Engineer: This site on a DUF6924 domain-containing protein from Micromonospora mixes greasy side chains with amides and acids. How does a binder cover the former without burying the latter unpaired? Ours is an 85-residue minibinder.

Target: MWLAGGHGCRGTVGPGGENRRHVPLPRPHDLTSLVLRTDFTDDTAWDRLKAAIDSADDVSGATYVSDPAYAGVSIQTLVDIDAAANERDRVCYLFLADATTMTDDEQRLLAVDLWGEPGRTFRMPPHAYAEVSANLATANMSFEEFADAADQSGTYRGLADG

Starting binder: MSLQENINEAASKLRKVENPFANPEKAIDFLEDIAGNPEKLLKALKLLKIQYVKIFLSGNPSEEIEEVIEKLEELIEEVEEELEE

Analyst: All the structures and binding effects here are computed, not measured. At the start, the binder's third helix lies against target Leu31, Val59, Ala134 and Thr138, with polar links to Glu131 and Asn135. Its second helix and the preceding loop add contacts. Each trial is compared with the parent, the best design so far.

Engineer: Would N8D+E9D+L47D make predicted binding better or worse?

Analyst: Far worse, with no reliable pose. Binder positions 8 and 9 have no steady contact, but Leu47 nestles among target Leu31, Val59, Ala134 and Thr138. Burying a carboxylate there is the likeliest cost.

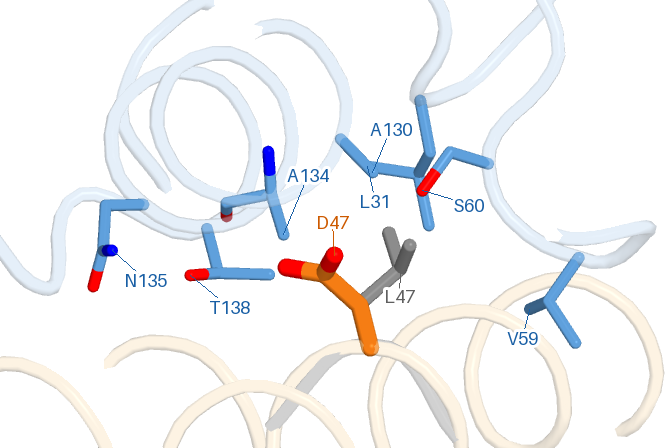
L47D overlaid on the parent's pose near target Leu31, Val59 and Thr138, with the old side chain gray, the new orange and the target blue. Dashes in these pictures mark polar contacts in a single prediction; the text follows the consensus of the predictions, so the two can differ.

Engineer: True or false: F30Y+K40L+K46V+I50W is predicted to favor binding.

Analyst: False; it disfavors binding, and the placement becomes uncertain. In the parent, Phe30 and Lys40 touch target Leu31, while Lys46 and Ile50 meet Val59. Tryptophan may be too bulky, but no swap can be singled out.

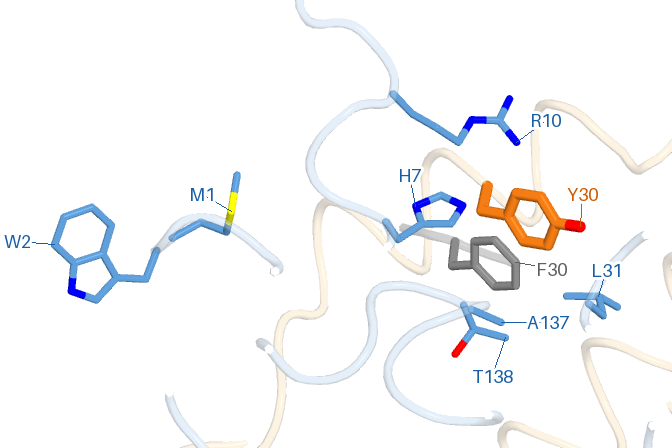
F30Y with target Leu31, Ala137 and Thr138.

Engineer: What happens to binding with K43A+A44E+I50D?

Analyst: It likely drops sharply, and no convincing complex forms. Alanine removes the lysine stem that covers target Leu31 and Val59, while the acids land beside Leu31, Thr138 and Val59, which offer no countercharge.

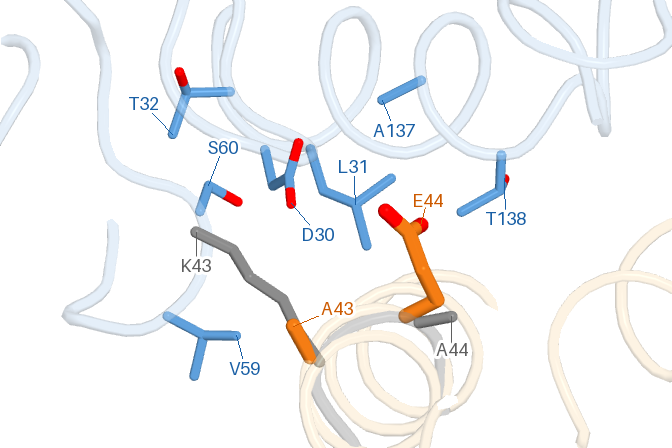
K43A+A44E overlaid on the parent's pose near target Leu31, Val59 and Thr138.

Engineer: Is N23H+K43R+L47F+L48H a poorer binder?

Analyst: Yes, predicted to be far poorer, with no settled pose. Binder Asn23 bonds to target Asn140 through backbone, which histidine could retain. I suspect crowding from the larger residues at 43 and 47, or histidine displacing Leu48's packing on target Thr138 and Asn140.

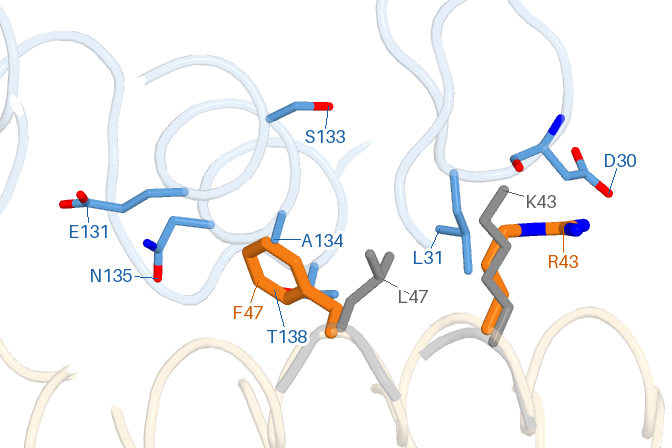
L47F+K43R overlaid on the parent's pose near target Leu31, Ala134 and Thr138.

Engineer: Is binding diminished in F30M+D33E+L47K?

Analyst: Yes, greatly in the prediction, and the docking is unreliable. Methionine keeps position 30 greasy, and binder Asp33 only grazes target Met1. Lysine at 47 suggests that this nonpolar patch dislikes either charge.

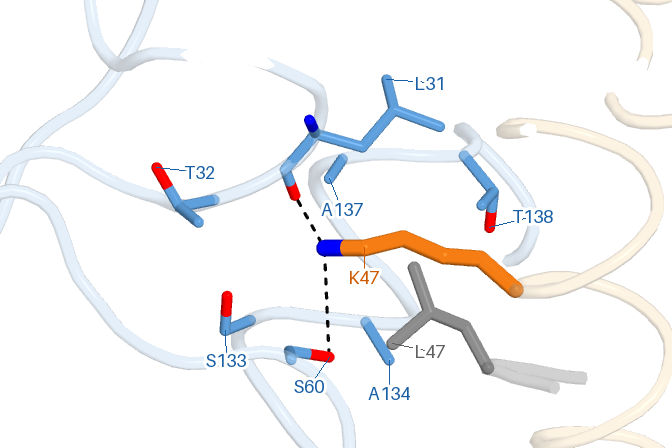
L47K with target Leu31, Ala134 and Thr138.

Engineer: Would K26Y+F30D+I34F+K46Y help or hurt?

Analyst: It is predicted to hurt badly, leaving no trustworthy pose. Binder Phe30 loses the ring that covers target Leu31 and Thr138. The new aromatics replace residues that brush target Ala139, touch Val59 or make no steady contact, and any of them might contribute.

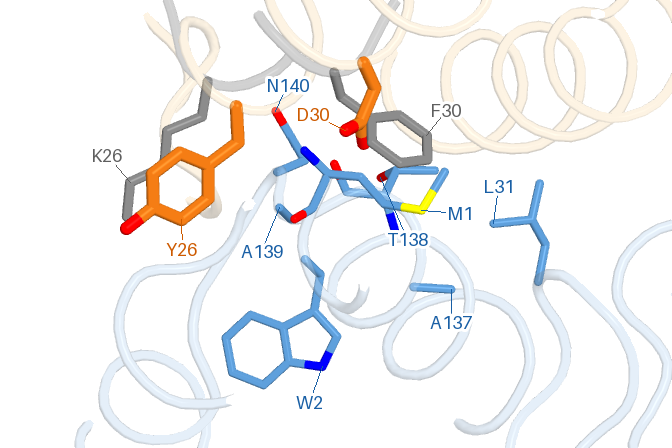
F30D+K26Y overlaid on the parent's pose near target Leu31, Thr138 and Ala139.

Engineer: True or false: N23S+D33A+K43W+K54N should favor binding.

Analyst: False; modelled binding is far weaker, and the pose is unresolved. Asparagine cannot keep binder Lys54's salt bridge to target Glu131, and a rigid tryptophan may not fit where Lys43 lies across target Leu31 and Val59.

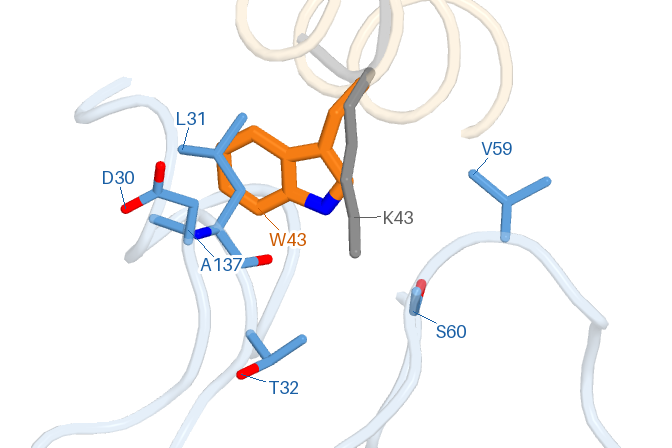
K43W overlaid on the parent's pose near target Asp30, Leu31 and Val59.

Engineer: What does F30Y+I34T+Q51V+I55V do to binding?

Analyst: It likely falls steeply, with no dependable placement. Binder Gln51 hydrogen bonds to target Asn135, which valine's side chain cannot do. Ile34 and Ile55 barely figure in the interface, though tyrosine's added hydroxyl at 30 could matter too.

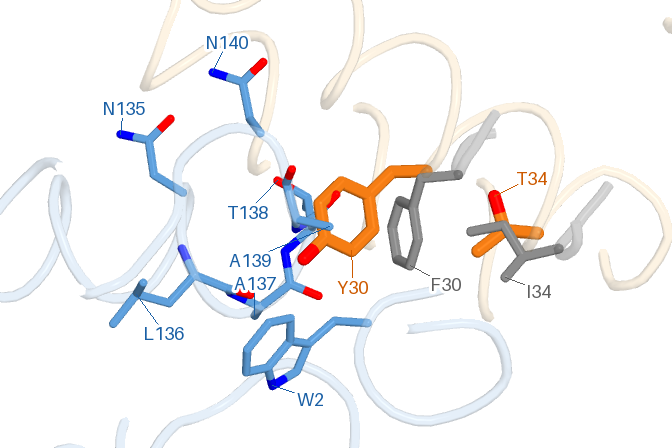
F30Y+I34T overlaid on the parent's pose near target Ala137, Thr138 and Ala139.

Engineer: Is K40A+K43G+I50L a poorer binder than the parent?

Analyst: Yes, much poorer by prediction, and its position is in doubt. Trimming both lysines uncovers target Leu31, and glycine may loosen the helix. Leucine at 50 changes only the shape offered to target Val59.

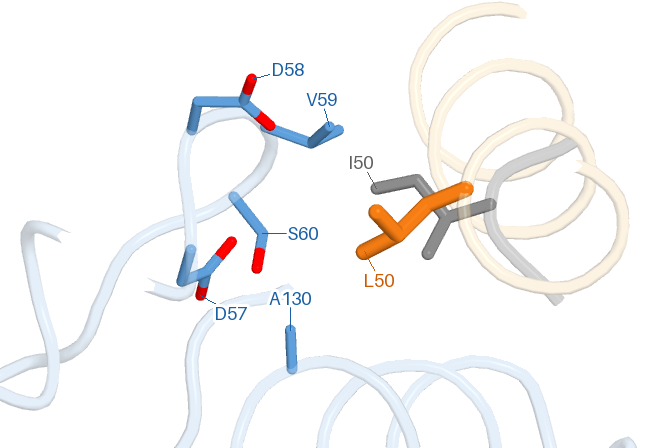
I50L with target Asp58, Val59 and Ser60.

Engineer: Is binding diminished in N23Q+F30E+K40M?

Analyst: No, it is predicted to be about the same, so the parent stays. The pose shifts: Glu30 hydrogen bonds to target His7 instead of covering Leu31 and Thr138. Gln23 keeps a backbone bond to target Asn140, Met40 touches Asp30 and Leu31, and Lys43 gains Asp30. These contacts may offset the lost ring.

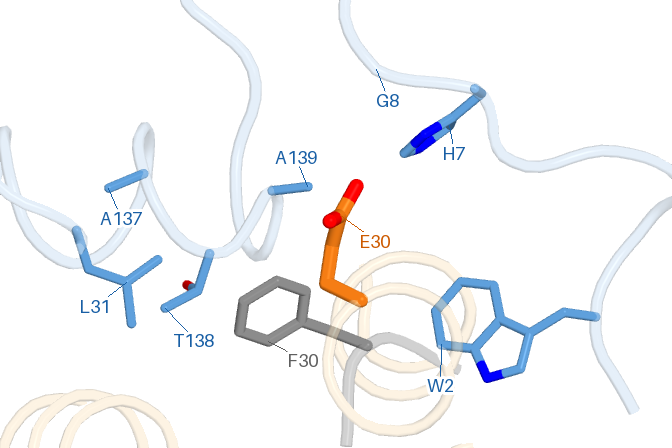
F30E with target His7, Leu31 and Thr138.

Engineer: Would F30L+K43A+L47I bind better or worse?

Analyst: Far worse in the model, with no credible pose. All three positions touch target Leu31 in the parent. Alanine again strips away Lys43's stem, and isoleucine, branching nearer the backbone, may fill Leu47's place poorly.

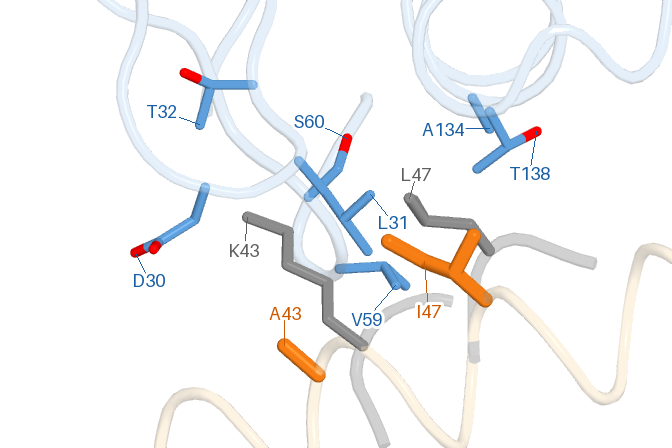
L47I+K43A with target Leu31, Val59 and Ala134.

Engineer: True or false: A22F+A44I+I55T+S58G would favor binding.

Analyst: False; expected binding drops heavily, and no pose stands out. These binder residues only skim the target, so lost contacts explain little. Ala44, beside target Leu31 and Thr138, may have no room to grow.

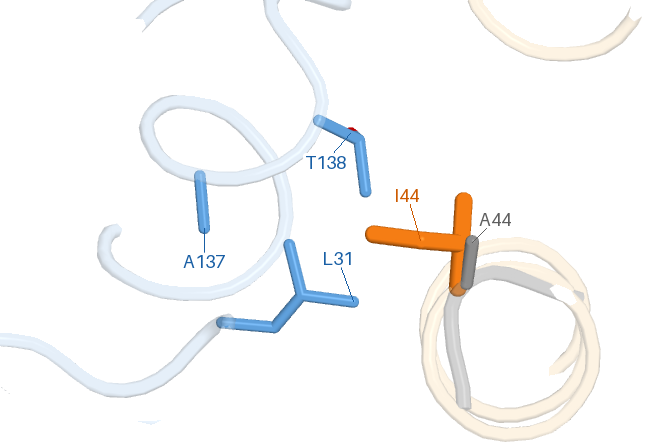
A44I overlaid on the parent's pose near target Leu31, Ala137 and Thr138.

Engineer: What happens with F30Y+D33A+I50L?

Analyst: Binding likely goes far down, and the complex is ill-defined. The contacts don't explain so large an effect from modest swaps. Tyrosine's hydroxyl may sit badly near target Leu31 and Thr138, or Val59 may prefer isoleucine's shape.

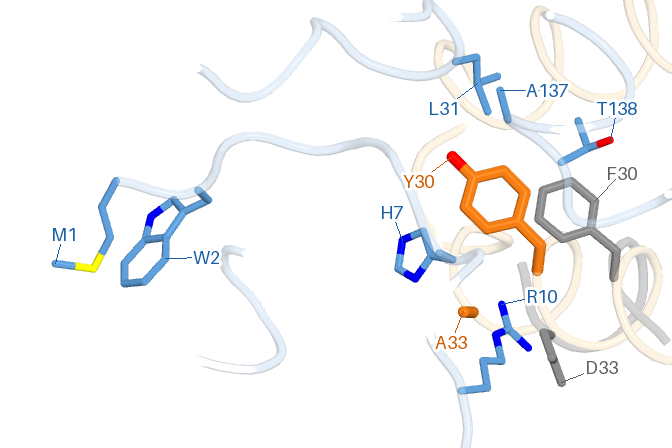
F30Y+D33A with target Met1, Leu31 and Thr138.

Engineer: Is K26R+F30K+D33E+A44L a poorer binder?

Analyst: Yes, far poorer as computed, without a firm pose. Lysine replaces the ring over target Leu31 and Thr138, and leucine again enlarges position 44. Binder positions 26 and 33 make only glancing contact in the parent.

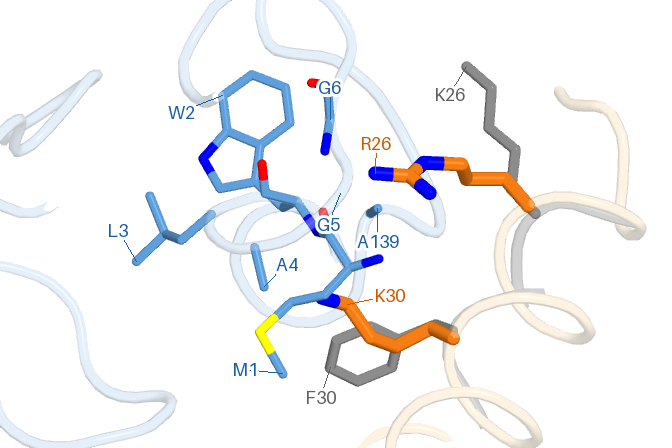
F30K+K26R overlaid on the parent's pose near target Met1, Trp2 and Ala139.

Engineer: Is binding diminished in L3I+A22E+K26R?

Analyst: No, predicted binding is enhanced, and this becomes the parent. Arg26 rests on target Ala139, which lysine only brushed. Position 22 trades a faint contact with target Asn140 for one with Glu145, and Ile3 stays off the interface. Arginine's reach is a plausible cause, though it is not isolated.

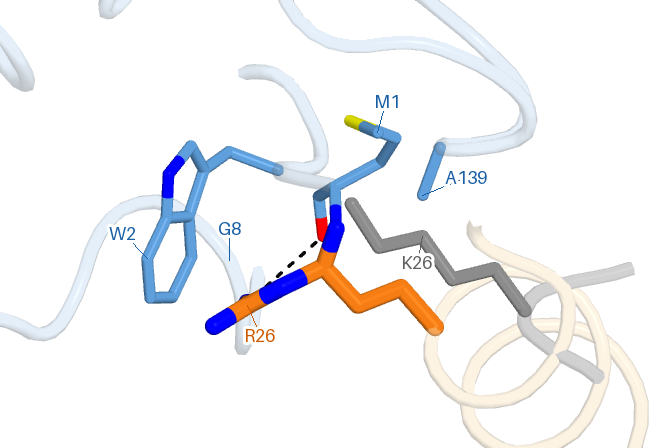
K26R with target Trp2 and Ala139.

Engineer: Would N19K+A27T+F30L+K40L improve on this parent or weaken it?

Analyst: It improves predicted binding greatly, and all four swaps are kept. Lys19 hydrogen bonds to target Asn140, including its backbone, where asparagine had no steady contact. Ala27 leaned on that Asn140, whereas Thr27 bonds to the backbone of target Thr138 and Ala139. Leu30 still covers target Leu31 and Thr138, and Leu40 keeps touching Asp30 and Leu31 but gives up a salt bridge to Asp30.

Elsewhere, binder Lys43 gains a bond to target Ser60's backbone, and Phe21 moves from target Met141 to Glu144. The new hydrogen bonds may explain the gain, but the swaps share the credit. Both leucines appeared earlier in losing combinations, so a failed group does not condemn each member.

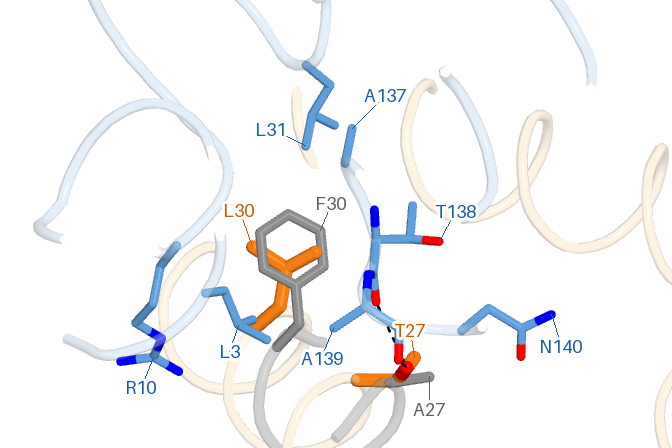
F30L+A27T with target Leu31, Thr138, Ala139 and Asn140.

Engineer: Which design is best overall?

Analyst: That one, carrying L3I+N19K+A22E+K26R+A27T+F30L+K40L. It has a confidently modelled interface and far better predicted binding than the start.

Final binder: MSIQENINEAASKLRKVEKPFENPERTIDLLEDIAGNPELLLKALKLLKIQYVKIFLSGNPSEEIEEVIEKLEELIEEVEEELEE

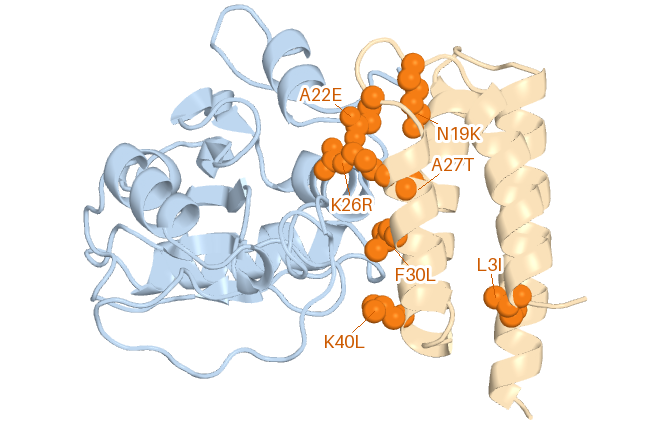
The final complex, with the target pale blue, the binder pale orange and the changed side chains as orange spheres.

Engineer: So what does this target want from a binder?

Analyst: The predictions favor a close-fitting nonpolar center with hydrogen bonds around it. Binder Leu47 lies in the middle, against target Leu31, Val59, Ala134 and Thr138, flanked by Leu30, Leu40, Leu48 and Ile50. Lys43 supplies both a stem for packing and hydrogen bonds to the backbone of target Asp30 and Ser60.

At the edge, they favor polar partners for the target's Thr138 to Asn140 stretch: binder Lys19, Thr27 and Tyr52, with Arg26 lying on target Trp115 and Ala139. Binder Gln51 pairs with target Asn135.

They disfavor variants that replace Leu47 or Ile50, especially with a charge, or that replace Lys43, enlarge Ala44 or put tyrosine at 30. Those swaps always come with others, so each warning is an inference.